The target is a polymerase beta nucleotidyltransferase domain-containing protein from the Patescibacteria group.

Target sequence, possibly one domain of the protein: MIKRKYLKEITKTICRIQPNKNAQFFIYGSSLIKKRFGDVDLGIMGDVKKVDIIKLKEEFTNSTLPYFVDVVNFNTASKAFKENVFNKKIVWIKP

Starting binder, a nanobody numbered sequentially along its chain: DVQLVESGGGLVQPGGSLRLSCAASESIAGIPGLAWYRQGPGEQRELVAVIIGEGSTFYADSVKGRFTISRDNAKNMVYLLMSNLRPEDTAVYYCNRFHEEPWGQGTQVTVSS

The predicted pose of the binder on its target:
């Protein structure tokens, strides 16, 4: 399960890109369950611009986080993928 | 922390309509996402509908075009409007914040065949 200090760093990164007020961010996937994991899955939904996703990916690539942060736009994700994710636990990020 | 209480279930005929309500014990204005799930007899609990933020929605294929999720932050309510009901929609319906325990008691919807 992802440690609180890394959740705080992810939150600060999201704040730095100054996302639209109606954009929603959440963590899903194995980082919420497993003791050891390589990726952190970050979902974005709502009023999200393509440029913000590009900025976020760049920020996470240049960060000191010990994970790859996989940024996924749920506005355009497949229906089957969304159904699988939403049928499990999610942790919301409040920037 | 936040309790979610489901209501509005009942017995309806096929093709009928029903509106489920989910009352929150605290303000939902700051809750980014809420969902309805259902569990039929002998089945696993499954996703029905999701509302995120001010109105981004997602529906399971089995209910798309027939069910509508909505939220009223002023009333601390989430709704599920069900139309054109079918016998396979028979289930206990739950409102939840994406598999957060404890689950509510749910509300029974029974669609007569």
């Amino acid at each position: 399960m992802i440690k609180r200090k890394y959740l705080k760093e992810i939150t600060k990164t999201i704040c730095r890109i100054q996302p639209n007020k109606n954009a929603q961010f959440f963590i899903y996937g194995s980082s919420l369950i497993k003791k050891r994991f390589g990726d952190v899955d970050l979902g974005i939904m709502g009023d999200v611009k393509k440029v913000d996703i590009i900025k976020l990916k760049e920020e996470f690539t240049n960060s000191t986080l010990p994970y790859f942060v996989d940024v996924v736009n749920f506005n355009t994700a497949s229906k089957a993928f969304k159904e699988n994710v939403f049928n499990k636990k999610i942790v919301w990020i409040k920037p | 922390d936040v309790q979610l209480v489901e209501s509005g279930g009942g017995l309806v005929q096929p093709g009928g309509s029903l509106r489920l309500s989910c009352a929150a014990s605290e303000s939902i204005a700051g809750i980014p996402g809420l969902a309805w799930y259902r569990q039929g007899p002998g089945e696993q609990r499954e996703l029905v509908a999701v509302i995120i933020g001010e109105g981004s929605t997602f529906y399971a294929d089995s209910v798309k075009g027939r069910f509508t999720i909505s939220r009223d932050n002023a009333k601390n309510m989430v709704y599920l409007l069900m139309s054109n009901l079918r016998p396979e929609d028979t289930a206990v319906y739950y409102c939840n914040r994406f598999h957060e325990e404890p689950w509510g008691q749910g509300t029974q919807v029974t669609v007569s065949s």

All structures and binding effects described here are predicted by computation, and none has been measured.

What happens when the binder takes Ile52 to Val and Thr57 to Ser in CDR2? Ile52 packs against the target's Gln24, Met45, Phe86 and Trp92, while Thr57 has no lasting contact. Predicted binding is essentially unchanged, and the starting design remains the parent sequence. Val52 keeps all those partners except Phe86, Ser57 stays uninvolved, and binder Glu54 lets go of the target's Asn22. The lost contacts appear dispensable.

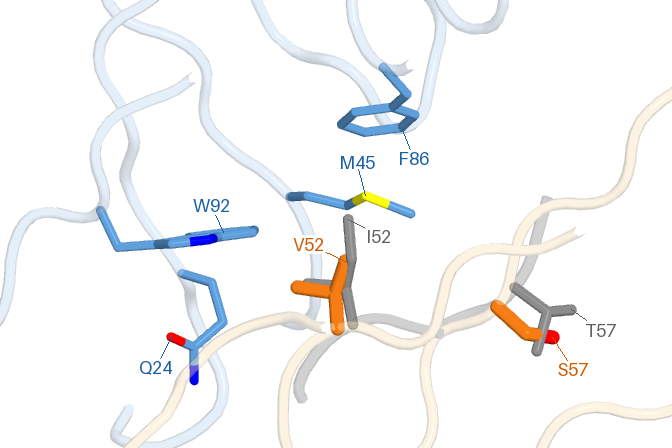
Ile52 to Val and Thr57 to Ser near target Gln24, Met45, Phe86 and Trp92, with old side chains gray, new ones orange and target residues blue. Here and below, any dashes link polar atoms that lie close in one sampled model; some don't hold up in repeat predictions, and the text doesn't count them.

How does Gly33 to Tyr fare in CDR1, where the glycine only grazes the target's Trp92? This design is predicted to bind far more weakly and is dropped. No reliable binding pose emerges, perhaps because a large ring cannot fit where there was no side chain.

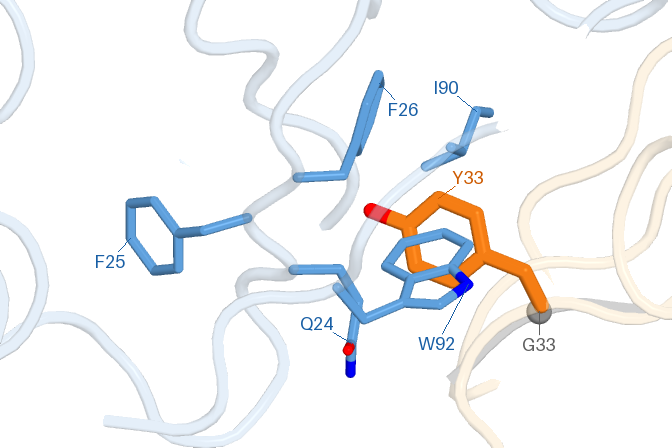
Gly33 to Tyr, overlaid on the parent's pose, with target Gln24, Phe26, Ile90 and Trp92.

What follows from Ser56 to Ile in CDR2 with His99 to Tyr in CDR3? Ser56 rests against the target's Met45. His99 lies along target Asn87, Lys88 and Lys89 and hydrogen bonds to the Asn87 backbone. The pair is predicted to improve binding, and this design becomes the parent sequence. Ile56 still meets Met45, and Tyr99 covers the same stretch with a hydrogen bond to Asn87, although binder Glu54 loses its hold on target Asn22. A more hydrophobic partner for methionine and a broader ring against the lysine chains could both help.

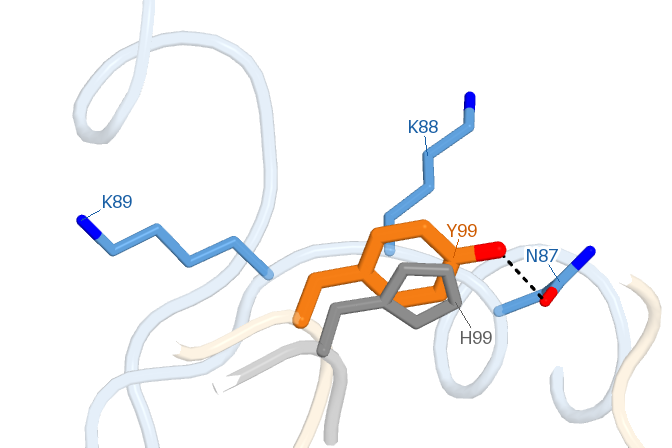
His99 to Tyr beside target Asn87, Lys88 and Lys89.

What about Gly33 to Lys, at the position that brushes the target's Trp92? The substitution is predicted to be severely damaging, so the parent sequence stays. The complex cannot be modelled with confidence. Lysine probably lacks room, as tyrosine did, and its charge may also suit this hydrophobic area poorly.

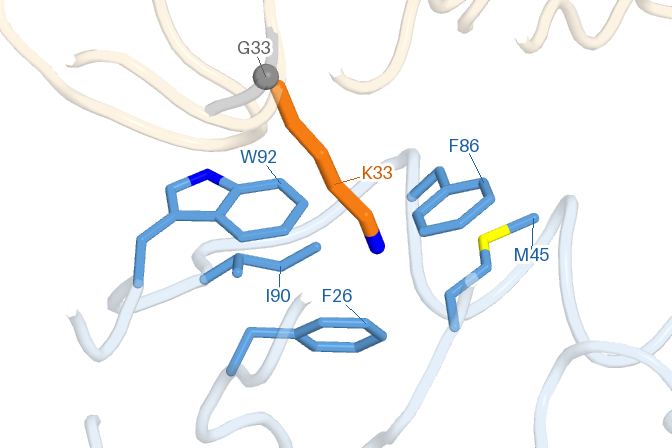
Gly33 to Lys, overlaid on the parent's pose, with target Phe26, Met45, Phe86, Ile90 and Trp92.

How does the binder respond to Gly53 to Arg in CDR2 and Phe98 to Gly in CDR3? Gly53 skims the target's Gln24. Phe98 packs against target Phe86, Ile90 and Trp92 and shares a backbone hydrogen bond with Ile90. Affinity is expected to fall sharply, and neither substitution is kept. Gly98 retains only the backbone bond, Arg53 finds no stable partner, and binder Tyr99 loses its bond to target Asn87. Removing the ring from a hydrophobic cluster is a plausible cause, though Arg53 may contribute.

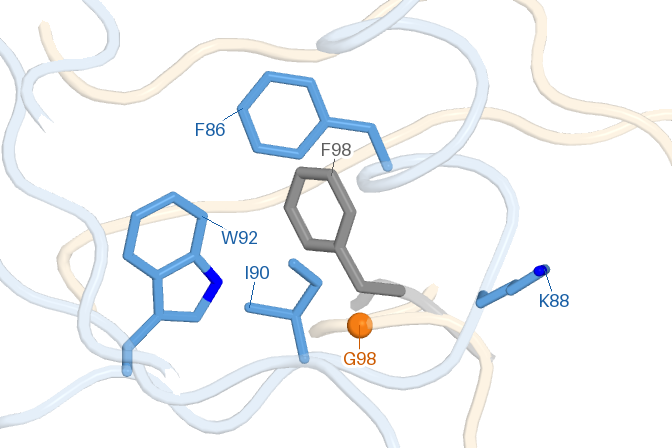
Phe98 to Gly among target Phe86, Lys88, Ile90 and Trp92.

What does Phe98 to Arg do alone, replacing the ring that sits against the target's Phe86, Ile90 and Trp92? It is predicted to impair binding greatly and is discarded. No dependable pose is found. This isolates position 98 and suggests that a flexible, charged chain cannot stand in for aromatic packing.

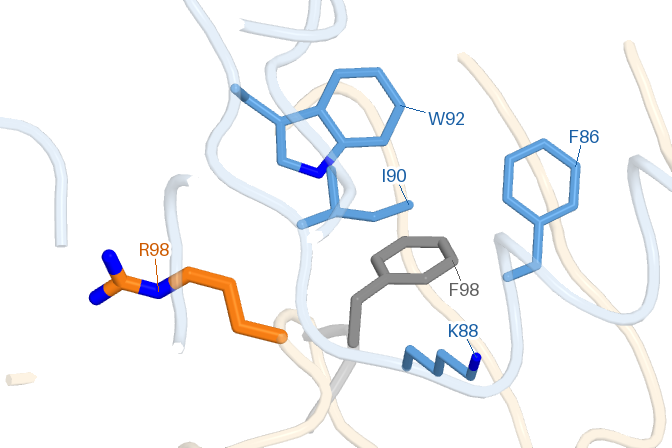
Phe98 to Arg, overlaid on the parent's pose, with target Phe86, Lys88, Ile90 and Trp92.

What is the effect of Glu54 to Asp in CDR2 with Arg97 to Glu in CDR3? The old residues lightly touch the target's Asn22 and Ile90, respectively. The pair is predicted to be tolerated, without a clear gain, and the parent sequence is retained. Asp54 stays at the fringe of Asn22, and Glu97 just reaches target Trp92. Both positions seem peripheral, which would explain why even a charge reversal matters little.

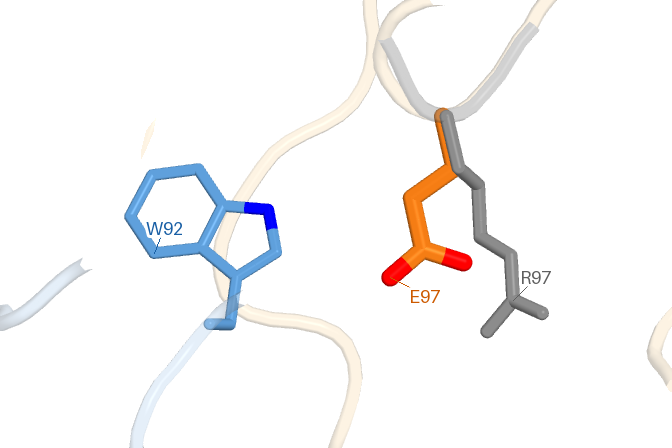
Arg97 to Glu near target Trp92.

What comes of Ile52 to Ala, given that the isoleucine contacts the target's Gln24, Met45, Phe86 and Trp92? The design is predicted to bind more tightly and takes over as the parent sequence. Ala52 packs against Trp92 alone, while the backbone of binder framework residue Arg45 gains a hydrogen bond to target Asn87. The smaller side chain may let the whole binder settle more favorably, with the earlier valine perhaps too modest a reduction to show this.

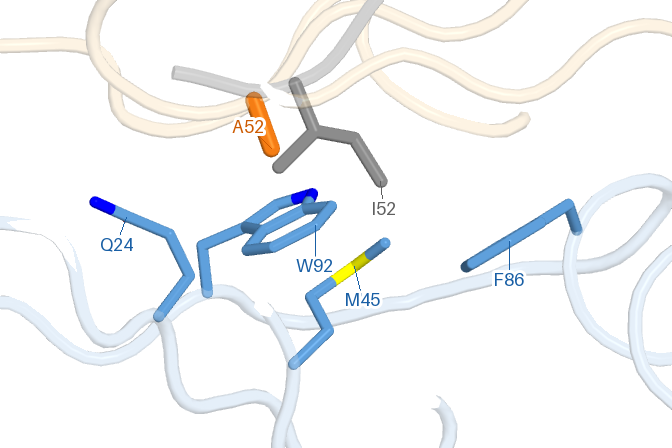
Ile52 to Ala with target Gln24, Met45, Phe86 and Trp92.

How do Pro32 to Ser in CDR1 and Phe98 to Leu fare together? Pro32 lies against the target's Trp92 and Lys94, and Phe98 against its Phe86, Ile90 and Trp92. Much weaker binding is predicted, and the design is set aside. Its pose is too uncertain to read. Serine may loosen a loop that proline stiffens, and leucine lacks a flat aromatic face, but their effects cannot be separated.

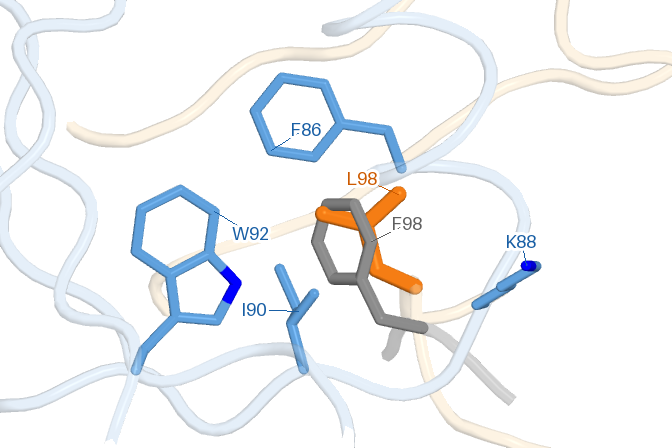
Phe98 to Leu with target Phe86, Lys88, Ile90 and Trp92.

What if Gly33 to Ala accompanies Phe98 to Gly? Gly33 has only a faint contact with the target's Trp92, whereas Phe98 packs against that residue, Phe86 and Ile90. The combination is expected to reduce affinity and is not carried forward. Ala33 and binder Val50 now pack against Trp92, and Gly98 makes only a backbone bond to Ile90. Binder Tyr37 and Arg45 lose their hydrogen bonds to target Phe86 and Asn87, respectively. The methyl group may fill a little of the space the ring vacates, without making up for it.

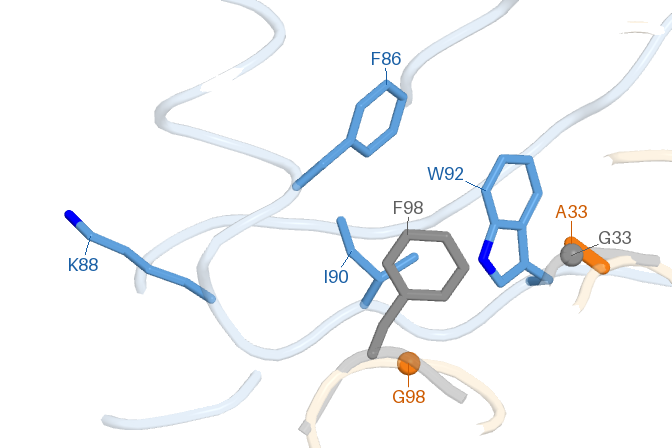
Phe98 to Gly and Gly33 to Ala with target Phe86, Lys88, Ile90 and Trp92.

And if Gly33 to Ala comes with Ile56 to Thr? Gly33 borders the target's Trp92, and Ile56 now packs against its Asn22, Met45 and Gly46. This pairing is predicted to be highly damaging, leaving the parent sequence in place. No convincing pose results. With Phe98 present, even a methyl at position 33 may be crowded, though the smaller, more polar Thr56 could share the blame.

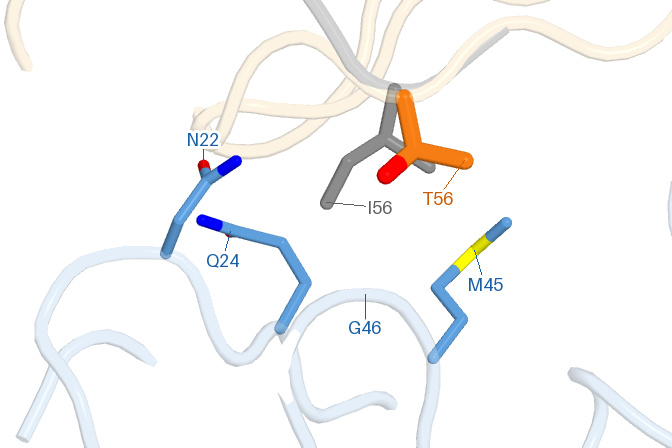
Ile56 to Thr, overlaid on the parent's pose, with target Asn22, Gln24, Met45 and Gly46.

What happens with Ala52 to Ile and Tyr99 to His, both returns to starting residues? Ala52 touches the target's Trp92, while Tyr99 hydrogen bonds to its Asn87 and packs along Asn87, Lys88 and Lys89. The design is predicted to bind much more weakly and is not adopted. Ile52 contacts target Met45, Phe86 and Trp92, and His99 shifts to target Lys88, Lys89 and Ile90. Binder Tyr37 and Arg45 also part from Asn87, so the reversions seem to unseat that side of the interface.

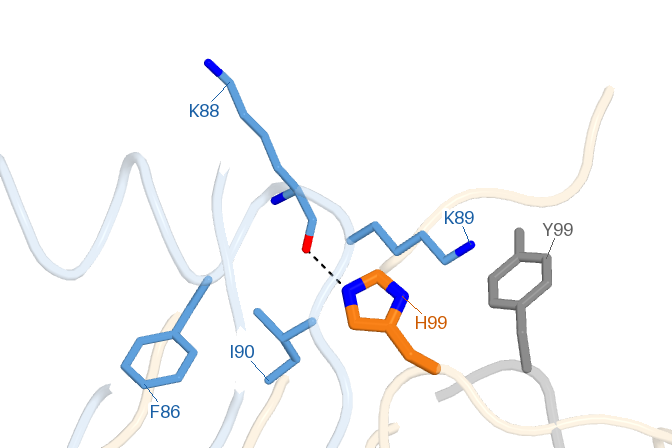
Tyr99 to His, with the old binder overlaid on the new pose, beside target Phe86, Lys88, Lys89 and Ile90.

How does Gly33 to Glu work with Tyr59 to Val in CDR2? Gly33 grazes the target's Trp92, and the Tyr59 backbone hydrogen bonds to its Lys79. A large loss of affinity is expected, and both substitutions are dropped. The binder has no trustworthy pose. Crowding at position 33 would match the tyrosine and lysine results, although Val59 cannot be cleared.

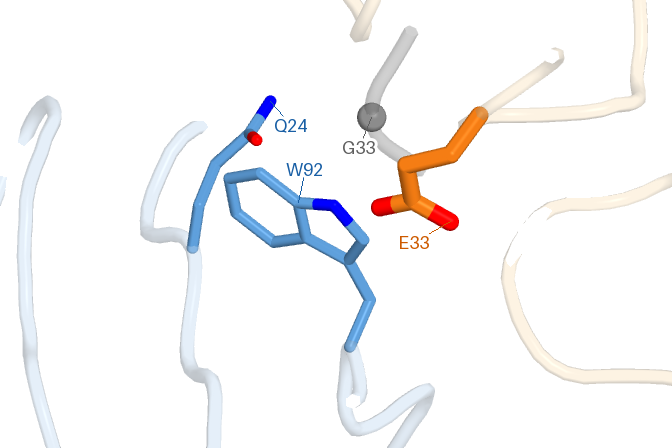
Gly33 to Glu near target Gln24 and Trp92.

What results from Pro32 to Glu and Gly53 to Ile? Pro32 packs against the target's Trp92 and Lys94, and Gly53 sits at the edge of its Asn22 and Gln24. Together they are predicted to impair binding, so the parent sequence stands. Glu32 keeps proline's partners but forms no salt bridge with Lys94, and Ile53 scarcely meets Gln24. The contacts do not explain the decline, which might reflect altered loop shapes.

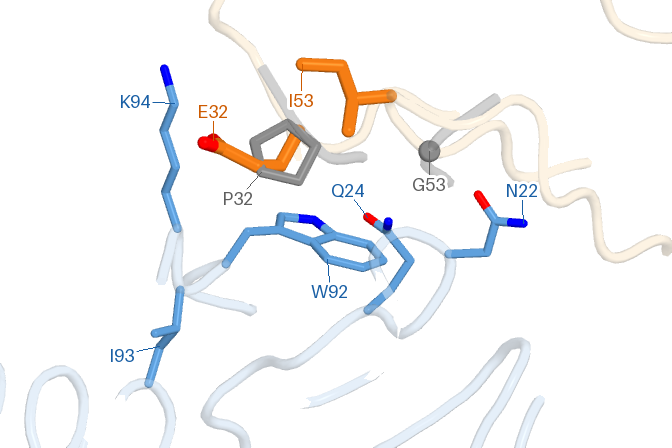
Pro32 to Glu and Gly53 to Ile with target Asn22, Gln24, Trp92 and Lys94.

What does the binder make of Tyr59 to Trp with Tyr99 to Asn? Tyr59 bonds through its backbone to the target's Lys79, and Tyr99 bonds to its Asn87 while also covering Lys88 and Lys89. Predicted binding is far weaker, and the design is abandoned. Trp59 loses the hydrogen bond, Asn99 packs only against Lys88, and binder Tyr37, Arg45 and Leu47 lose contacts with Asn87. Separate anchoring sites appear to weaken at once.

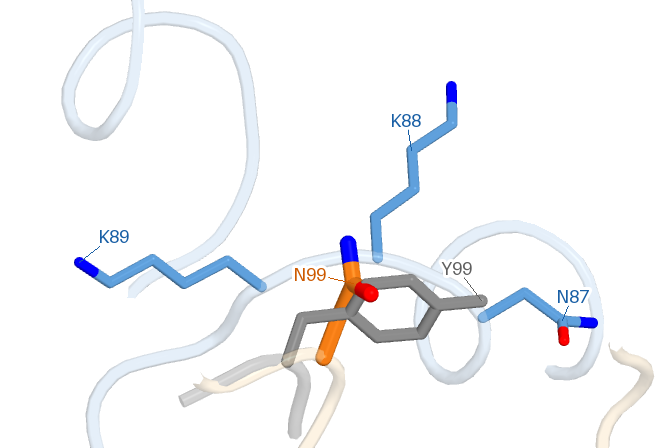
Tyr99 to Asn beside target Asn87, Lys88 and Lys89.

What if Tyr99 to Asn is paired with Ile56 to Asn? Tyr99 spans the target's Asn87 to Lys89, and Ile56 contacts its Asn22, Met45 and Gly46. This design is predicted to bind more weakly and is passed over. Asn56 hydrogen bonds to the Asn22 backbone and touches Gly46 but leaves Met45. Asn99 again reaches only Lys88, and the same framework contacts with Asn87 disappear. The new polar bond apparently cannot repay the lost packing.

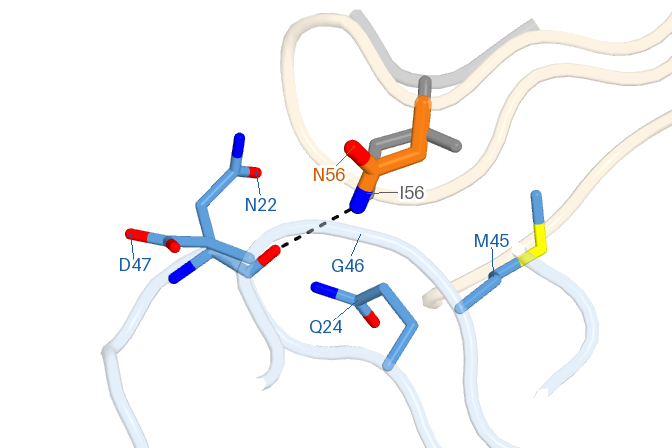
Ile56 to Asn with target Asn22, Gln24, Met45 and Gly46.

How do Ile56 to Thr and Tyr99 to His compare with the parent sequence? Ile56 lies on the target's Asn22, Met45 and Gly46, and Tyr99 on its Asn87, Lys88 and Lys89. The pair is expected to reduce affinity and is not retained. Thr56 keeps Met45 and Gly46, and His99 covers tyrosine's stretch, bonding to the Asn87 backbone. Binder Tyr37 and Arg45 nevertheless lose Asn87, hinting that the smaller residues support the framework's position less well.

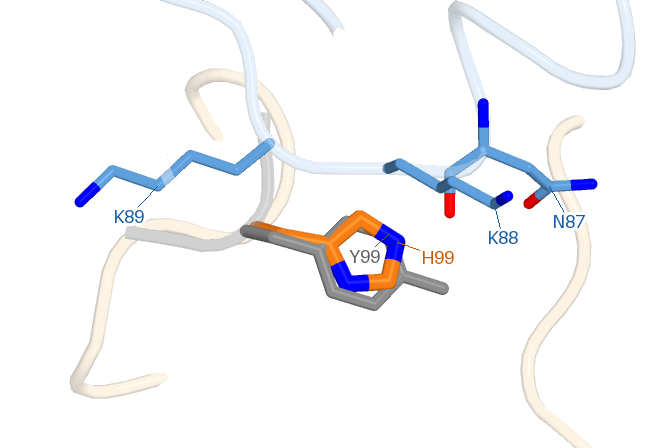
Tyr99 to His beside target Asn87, Lys88 and Lys89.

What follows from Val50 to Phe and Gly53 to Thr, both in CDR2? Val50 packs against the target's Phe86, while Gly53 brushes its Asn22 and Gln24. The substitutions are predicted to impair binding severely and are left behind. Phe50 reaches target Met45 as well as Phe86, and Thr53 hydrogen bonds to Gln24, but binder Phe58 loses Phe86. The added ring may displace a useful neighbor, though a change in loop shape at Thr53 is also possible.

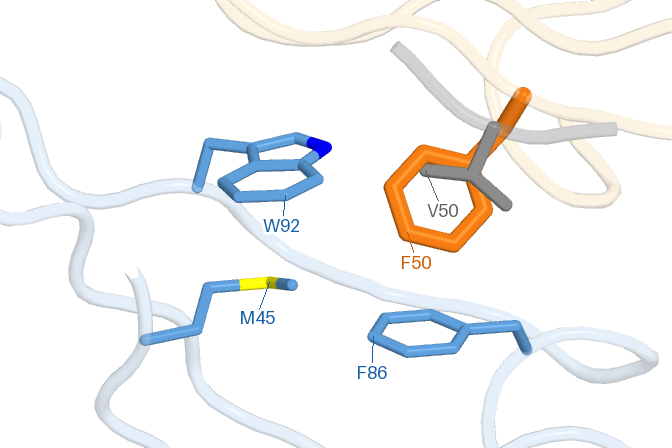
Val50 to Phe with target Met45, Phe86 and Trp92.

What does Ile56 to Tyr do alone, where isoleucine meets the target's Asn22, Met45 and Gly46? It is predicted to be damaging, and the parent sequence is kept. Tyr56 packs against target Met45 and Phe86 and hydrogen bonds to target Lys82, giving up Asn22 and Gly46. Binder Tyr37 and Arg45 lose their contacts with target Asn87, which suggests that the long ring shifts the binder out of its better seating.

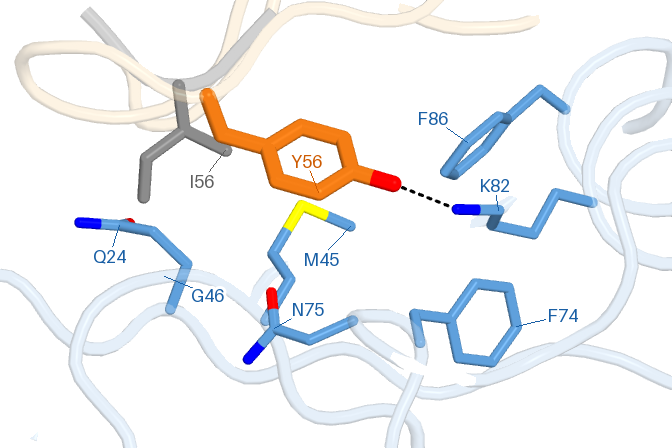
Ile56 to Tyr with target Gln24, Met45, Gly46, Lys82 and Phe86.

The best design overall carries Ile52 to Ala, Ser56 to Ile and His99 to Tyr. It has a confidently modelled interface and is predicted to bind more tightly than the starting nanobody.

Its sequence is: DVQLVESGGGLVQPGGSLRLSCAASESIAGIPGLAWYRQGPGEQRELVAVIAGEGITFYADSVKGRFTISRDNAKNMVYLLMSNLRPEDTAVYYCNRFYEEPWGQGTQVTVSS

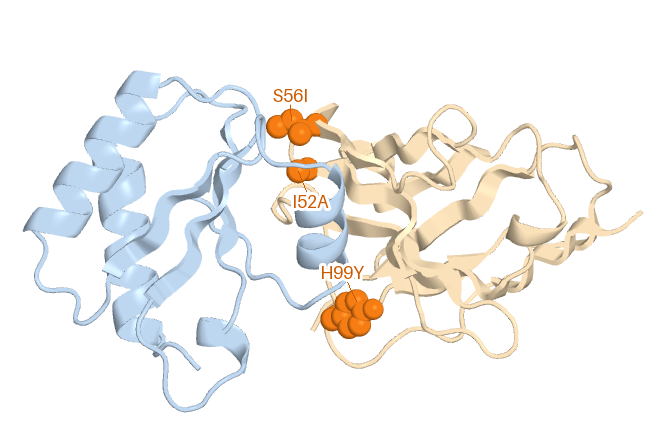
The whole final complex, with the target pale blue, the binder pale orange and side chains that differ from the start as orange spheres.

For this target, the predictions favor close hydrophobic packing around its Phe86, Ile90 and Trp92. The binder supplies this with aromatic Phe98, supported by Pro32, Val50 and a small Ala52. They also favor a branched hydrophobic Ile56 against target Met45 and a broad, hydrogen-bonding Tyr99 along target Asn87 to Lys89, although the evidence for Tyr99 comes only from paired substitutions.

The target's helical residues from Lys79 to Asn87 hold the rest of the interface. Binder Leu47 and Phe58 provide nonpolar packing, Tyr37 hydrogen bonds to the target's Phe86 backbone, and acidic Asp61 pairs with its Lys79. The backbones of binder Arg45, Leu47 and Tyr59 add hydrogen bonds. Binder positions 54, 57 and 97 appear more permissive.

The predictions disfavor replacing Phe98, enlarging Gly33, restoring isoleucine at position 52 or putting tyrosine at 56. With less certainty, since the changes came in pairs, they favor keeping Pro32, Val50, Gly53 and Tyr59 and avoiding small polar residues at 56 and 99. Extra bulk or an added hydrogen bond is not expected to help if it disturbs the packing around the target's Phe86 and Asn87.